Biochemist: The target is the sulfurtransferase-like selenium metabolism protein YedF from Syntrophothermus, possibly just one domain of it.

Target sequence: MERIVDARDLSGVLTPSLSPVEQAVLLVTGRTLGRGEEDLGKKLMRSFLFNLSQREGVVKTIVLINSGVLLAIEGSDVVEYLMTLERSGVEVLSCNACLDYYRVREKLMVGTVTNMYNVIDLLANAYKVITV

Starting minibinder: GALREARRAFERFREGGVRLAEEFLRALRRALEEARGERAQREVFNLAREFVRVLRKLAKSPAEYDRVRRELRKVQ

The two are predicted to dock like this:
């Protein structure tokens, strides 16, 4: 069995100052962190994004899909953290079909729009994907 | 086609600075209107992503960056 092996093992030494190509793609699949109580999940997502916004070099791209797109719209209690991340160089991408489903396209406050075709490319080519 | 025009406008923006952002955004809008299917739309979305990366480097202040980003939002 050969797990070495490949470029992932060689670049698998995790440090806070990873190069942009080695930084993770963060896939956010909903507006709550984890399953369970909705109010707790919302509080956990807020804490997660706040703390992420205080660190550099952890992620290079945040991809928002499903109800996760609601984090990037007007009135979201976390939009300021996403803006901080974007200003520091992190890309924030929202799924166009998801924005259309919620009818919030015109309310997008941070990041740019992407589609599922591009999301597949992003995930497949990522050094590391963190899914929340 | 409109995507090719948008790419040429992007190169002018990259070399000429934020003053050329509106020209690029008009070309980007046309490219998005002409794109058919998810693969073609991806190319337009990716060009917008490149625009943001360069804008972050070229903008002279947070206010200038935010102003141009609001204009991009109107296109998307």
């Amino acid at each position: 069995m050969e797990r070495i092996v490949d470029a992932r093992d060689l670049s698998g030494v995790l440090t806070p100052s990873l190069s942009p190509v080695e930084q993770a793609v963060l896939l956010v699949t909903g507006r709550t962190l984890g399953r369970g109580e909705e109010d707790l999940g919302k509080k956990l997502m807020r804490s997660f994004l706040f703390n992420l916004s205080q660190r550099e070099g952890v992620v290079k791209t945040i991809v928002l899909i499903n109800s996760g797109v609601l984090l990037a719209i007007e009135g979201s209690d976390v939009v300021e953290y996403l803006m901080t991340l974007e200003r520091s160089g992190v890309e924030v991408l929202s799924c166009n079909a998801c924005l259309d489903y919620y009818r919030v396209r015109e309310k997008l406050m941070v990041g740019t729009v992407t589609n599922m075709y591009n999301v597949i490319d992003l995930l497949a080519n990522a050094y590391k994907v963190i899914t929340v | 086609g409109a995507l090719r025009e948008a790419r040429r406008a992007f190169e002018r923006f990259r070399e000429g600075g934020v003053r050329l952002a509106e020209e690029f955004l008009r070309a980007l809008r046309r490219a998005l209107e002409e794109a058919r299917g998810e693969r073609a739309q991806r190319e337009v979305f990716n060009l917008a992503r490149e625009f943001v990366r360069v804008l972050r480097k070229l903008a002279k202040s947070p206010a200038e960056y935010d102003r141009v980003r609001r204009e991009l939002r109107k296109v998307q």

Structural biologist: All the structures and effects here are computed predictions of the binding interface, not measurements.

Biochemist: The first mutant is Tyr65→Arg, in the binder's fourth helix, where the tyrosine only grazes the target's Glu86. What happens?

Structural biologist: It is predicted to bind much worse, with no reliable placement on the target. Arginine might seem a natural partner for glutamate, and such a slight original contact doesn't explain the loss.

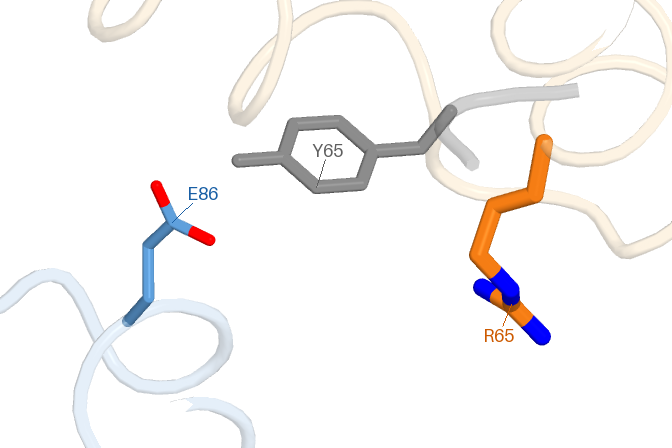
Tyr65→Arg overlaid on the starting pose near Glu86, with the old side chain gray, the new one orange and target residues blue. Throughout, dashed lines are the polar contacts of just the one model drawn; the discussion ignores those that don't recur across predictions.

Biochemist: What about Glu38→Arg, in the third helix? The glutamate has a backbone hydrogen bond with the target's Asn115.

Structural biologist: We expect a far weaker binder, and its position is uncertain. A backbone bond could survive the replacement, so the charge reversal may be responsible, in a helix already rich in arginine.

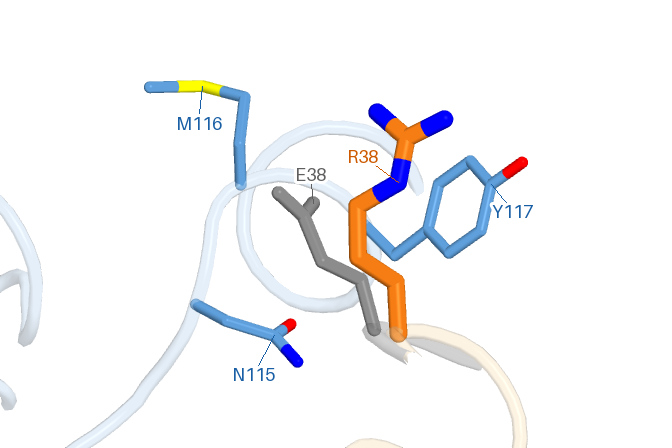
Glu38→Arg beside the target's Asn115, Met116 and Tyr117.

Biochemist: Arg56, further along that helix, hydrogen-bonds to the backbone of the target's Arg87 and rests against Gly89. How does Arg56→Asp fare?

Structural biologist: Much worse binding is predicted, without a dependable pose. Aspartate is short and cannot donate a hydrogen bond, so it probably cannot stand in for arginine there.

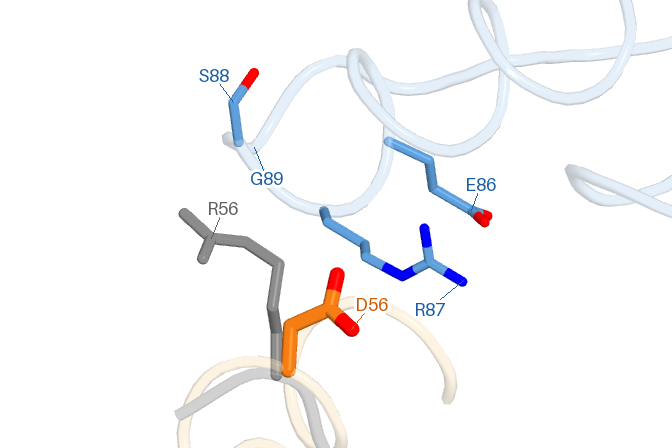
Arg56→Asp overlaid on the starting pose near the target's Glu86, Arg87 and Gly89.

Biochemist: And Asn46→Arg? This third-helix asparagine hydrogen-bonds to the target's Asn118.

Structural biologist: That mutant is expected to be a much weaker binder, with no convincing fit. Arginine can form hydrogen bonds too, but may be too long for the space.

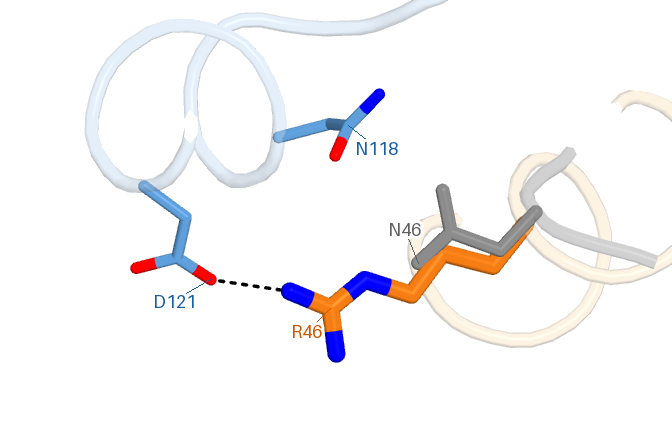
Asn46→Arg near the target's Asn118 and Asp121.

Biochemist: Back at the tyrosine that brushes the target's Glu86, what does Tyr65→Gln do?

Structural biologist: It is predicted to bind far worse, and the complex is again uncertain. With both charged and neutral replacements faring badly, I suspect the aromatic ring matters, perhaps by supporting the binder's own fold.

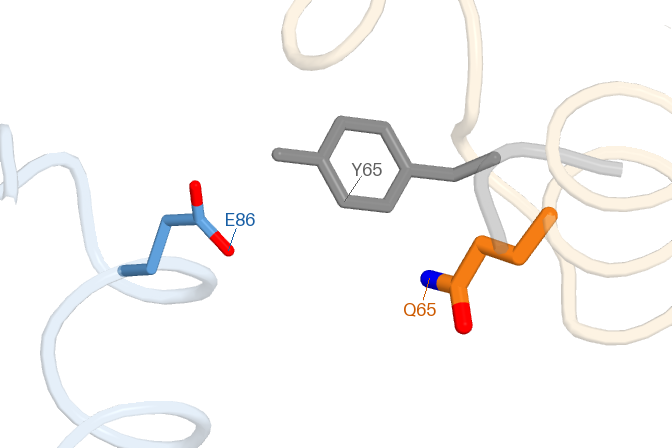
Tyr65→Gln overlaid on the starting pose beside the target's Glu86.

Biochemist: The binder's last residue, Gln76, lies against the target's Thr112 and Val113 and has a backbone hydrogen bond with Arg105. What about Gln76→Glu?

Structural biologist: The prediction is a far weaker binder with no settled pose. The shape hardly changes, so the added negative charge or the lost amide donor is the likely cause.

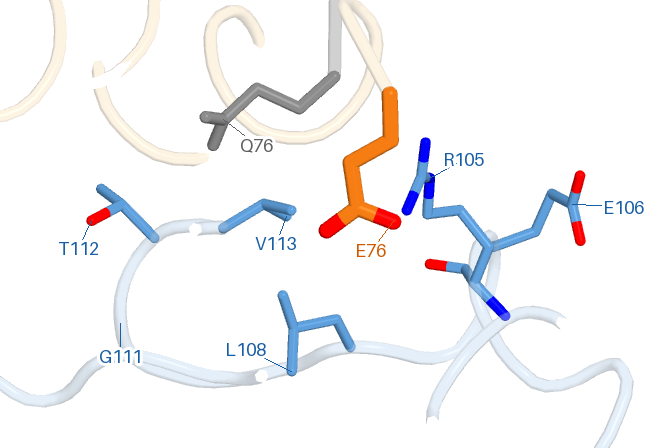
Gln76→Glu overlaid on the starting pose near the target's Arg105, Glu106, Thr112 and Val113.

Biochemist: Next is Arg73→Glu, in the fourth helix, where arginine leans on the target's Met109.

Structural biologist: This is also predicted to bind much worse, and cannot be placed with confidence. Glutamate offers less length for packing, and nearby acidic residues on the target may repel it.

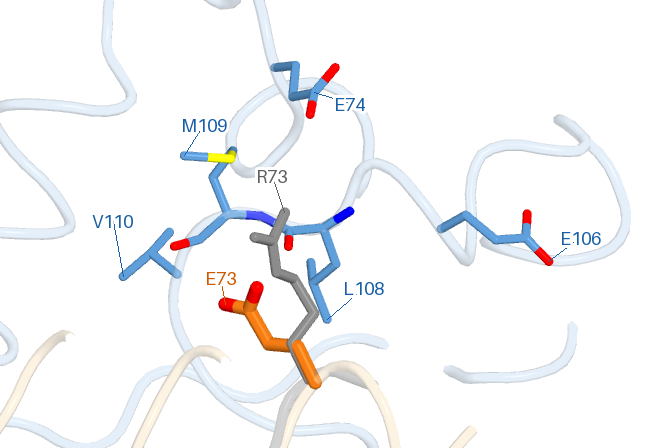
Arg73→Glu overlaid on the starting pose near the target's Glu74, Glu106 and Met109.

Biochemist: Arg49, in the third helix, forms a salt bridge with the target's Glu91 and lies against Leu93. How does Arg49→Lys compare?

Structural biologist: It is expected to be a far weaker binder, with no trustworthy pose. Lysine keeps the charge, which suggests that arginine's reach and flat guanidinium group matter against this strand.

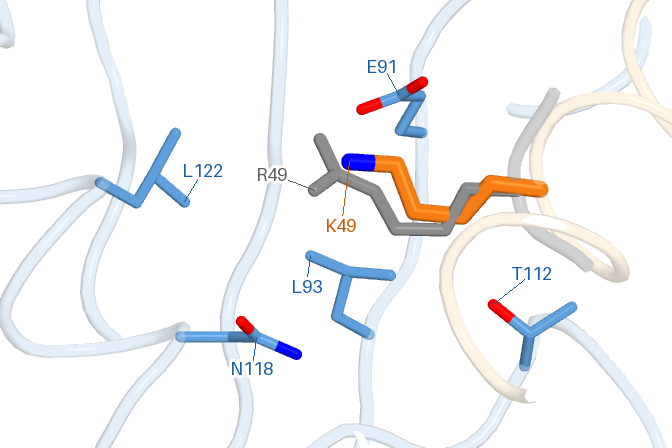
Arg49→Lys near the target's Glu91 and Leu93.

Biochemist: Arg42, in the same helix, presses against the target's Tyr117 and Asn118 and forms a salt bridge with Asp121. What does Arg42→Ile give?

Structural biologist: Predicted binding is about the same, so the starting design remains the current lead. Isoleucine touches the target's Asn115 and Tyr117. The binder's Phe45 gains contact with Asn96 and its Tyr65 with Arg87, while its Glu38 and Arg39 lose their holds on Asn115 and Tyr117. The salt bridge seems dispensable, with gains and losses perhaps cancelling.

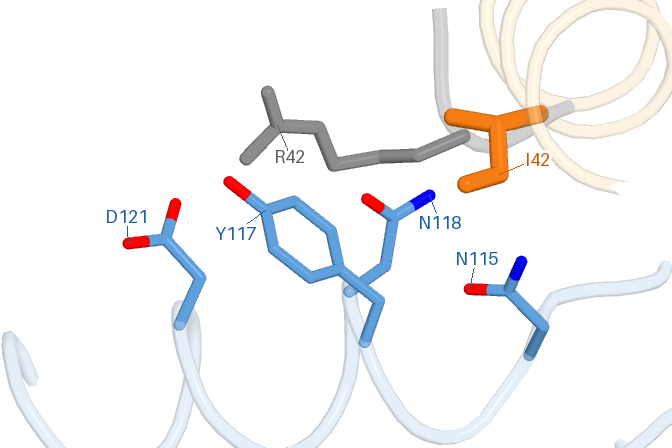
Arg42→Ile among the target's Asn115, Tyr117, Asn118 and Asp121.

Biochemist: And Arg42→Ala, replacing that same arginine?

Structural biologist: This mutant is predicted to bind much better and becomes the current lead. Alanine sits against the target's Tyr117 and has a backbone hydrogen bond with Asn118. The binder's Phe45 gains contact with Asn96, though its Asp66 loses a salt bridge to the target's Arg87. A small side chain probably lets the helix settle more snugly than arginine or isoleucine allows.

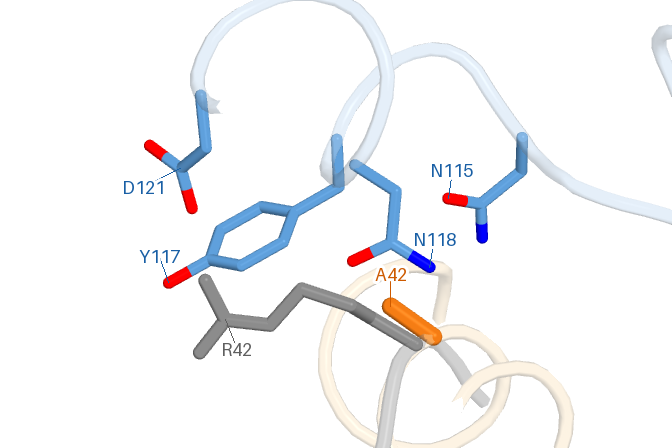
Arg42→Ala among the target's Asn115, Tyr117, Asn118 and Asp121.

Biochemist: With Ala42 in place, what about Arg69→Met? This fourth-helix arginine has a salt bridge with the target's Glu86 and a hydrogen bond to the backbone of Gly111.

Structural biologist: We expect a stronger binder, so the current lead now carries both replacements. Methionine only skims the target's Glu86, Gly111 and Thr112. However, the binder's Tyr65 now hydrogen-bonds to Glu86, its Ala42 gains packing against Asn118, and its Arg56 against Gly89. The benefit may be indirect, with arginine's departure freeing Glu86 for the tyrosine.

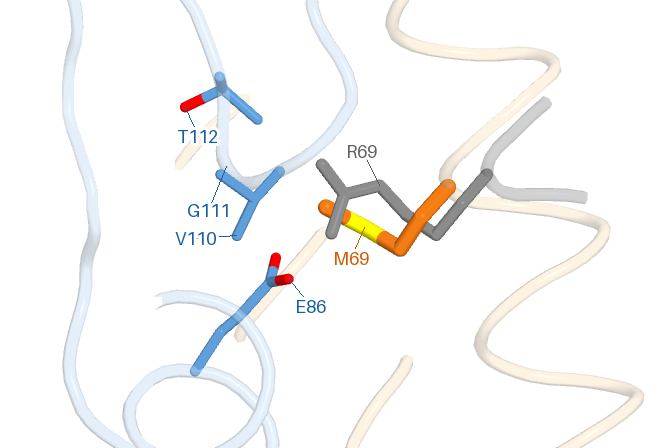
Arg69→Met near the target's Glu86, Gly111 and Thr112.

Biochemist: How does Glu38→Arg behave in this background? The glutamate still has its backbone hydrogen bond with the target's Asn115.

Structural biologist: It is predicted to bind far worse than the current lead, with no secure placement. Seeing this in both backgrounds suggests that arginine's charge or bulk is unwelcome here.

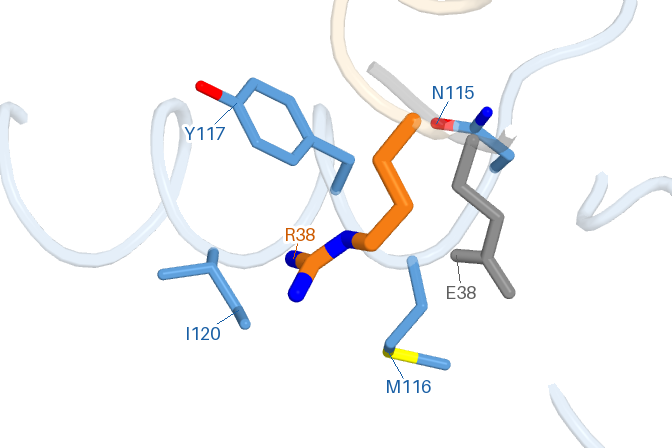
Glu38→Arg overlaid on the lead's pose near the target's Asn115, Met116 and Tyr117.

Biochemist: The binder's Arg56 now hydrogen-bonds to the backbone of the target's Glu86 and rests on Gly89. What about Arg56→Gln?

Structural biologist: A much weaker binder is expected, and the pose is unreliable. Glutamine can donate a hydrogen bond, yet fares badly as aspartate does, so arginine's length or positive charge probably counts.

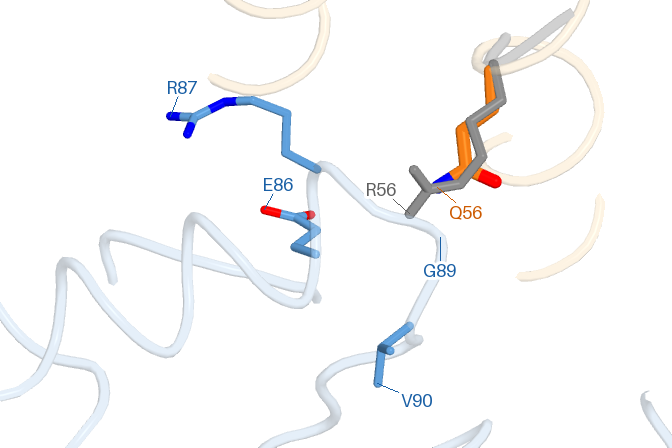
Arg56→Gln overlaid on the lead's pose near the target's Glu86, Arg87 and Gly89.

Biochemist: The binder's Ala42 nestles against the target's Tyr117 and Asn118, with a backbone hydrogen bond to the latter. What does Ala42→His do?

Structural biologist: It is predicted to bind much worse. Histidine touches both residues plus Asp121 and hydrogen-bonds to Asn118, while the binder's Arg73 gains contact with Gly111. The added contacts don't explain the drop, but a bulky ring fits the idea that this site prefers something small.

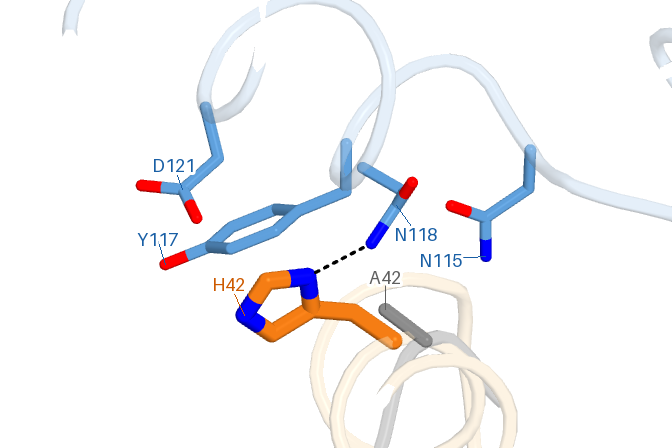
Ala42→His among the target's Tyr117, Asn118 and Asp121.

Biochemist: And Gln41→Asn, in the third helix? The glutamine makes only glancing contact with the target's Asn96 and Asn115.

Structural biologist: Predicted binding is essentially unchanged, and the current lead stays. Asparagine just brushes Asn115, and the binder's Ala42 loses its packing against Asn118. Position 41 seems peripheral enough to tolerate a shorter amide.

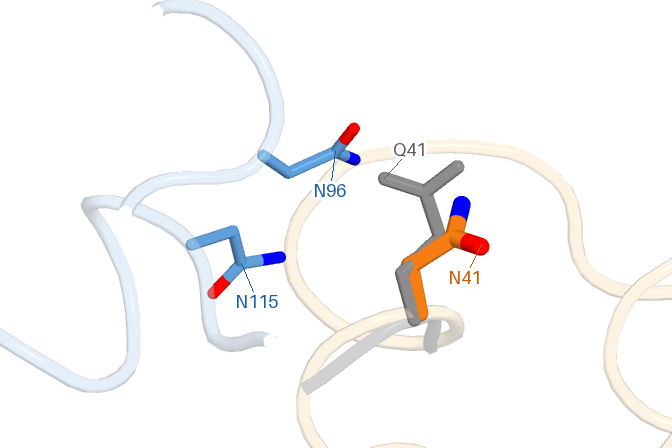
Gln41→Asn beside the target's Asn96 and Asn115.

Biochemist: Phe45, one turn along, lies against the target's Asn96, Val113, Thr114 and Asn115. How does Phe45→Met fare?

Structural biologist: It is expected to be a weaker binder. Methionine touches the same residues, but its flexible chain probably covers them less well than a rigid, flat ring.

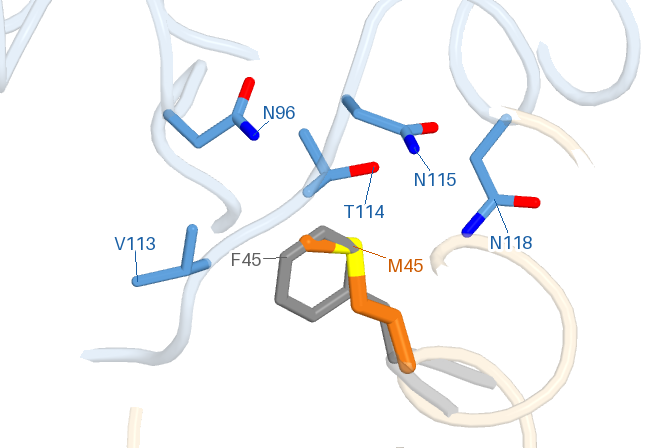
Phe45→Met against the target's Asn96, Val113, Thr114 and Asn115.

Biochemist: Which design is best overall?

Structural biologist: The one carrying Arg42→Ala and Arg69→Met. It is predicted to bind much better than the starting design, with a confidently modelled interface.

Final sequence: GALREARRAFERFREGGVRLAEEFLRALRRALEEARGERAQAEVFNLAREFVRVLRKLAKSPAEYDRVMRELRKVQ

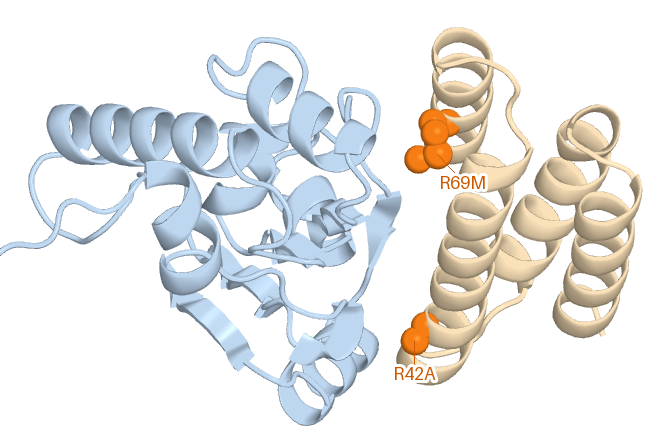
The final complex, with the target pale blue, the binder pale orange and the replaced side chains, Ala42 and Met69, as orange spheres.

Biochemist: So what does this target want from a binder?

Structural biologist: Along the binder's third helix, the predictions favor a small residue at 42 against the target's Tyr117 and Asn118, an aromatic ring at 45 over Val113 to Asn115, and a compact hydrogen-bonding asparagine at 46. They favor arginine at 49 for the target's Glu91 and at 56 for the backbone near Glu86. The binder's Arg39 and Arg53 also meet the target's Tyr117 and Glu91, respectively, but no mutant tests them.

Toward the binder's end, they favor tyrosine at 65 beside the target's Glu86, methionine over arginine at 69, arginine at 73 along Leu108 to Gly111, and neutral glutamine at 76 against Val113.

They argue against bulk at binder position 42, arginine at 38 or 46, and acidic residues at 56, 73 or 76. Even mild replacements, such as lysine at 49 or methionine at 45, weaken predicted binding, so shape appears to matter here alongside charge.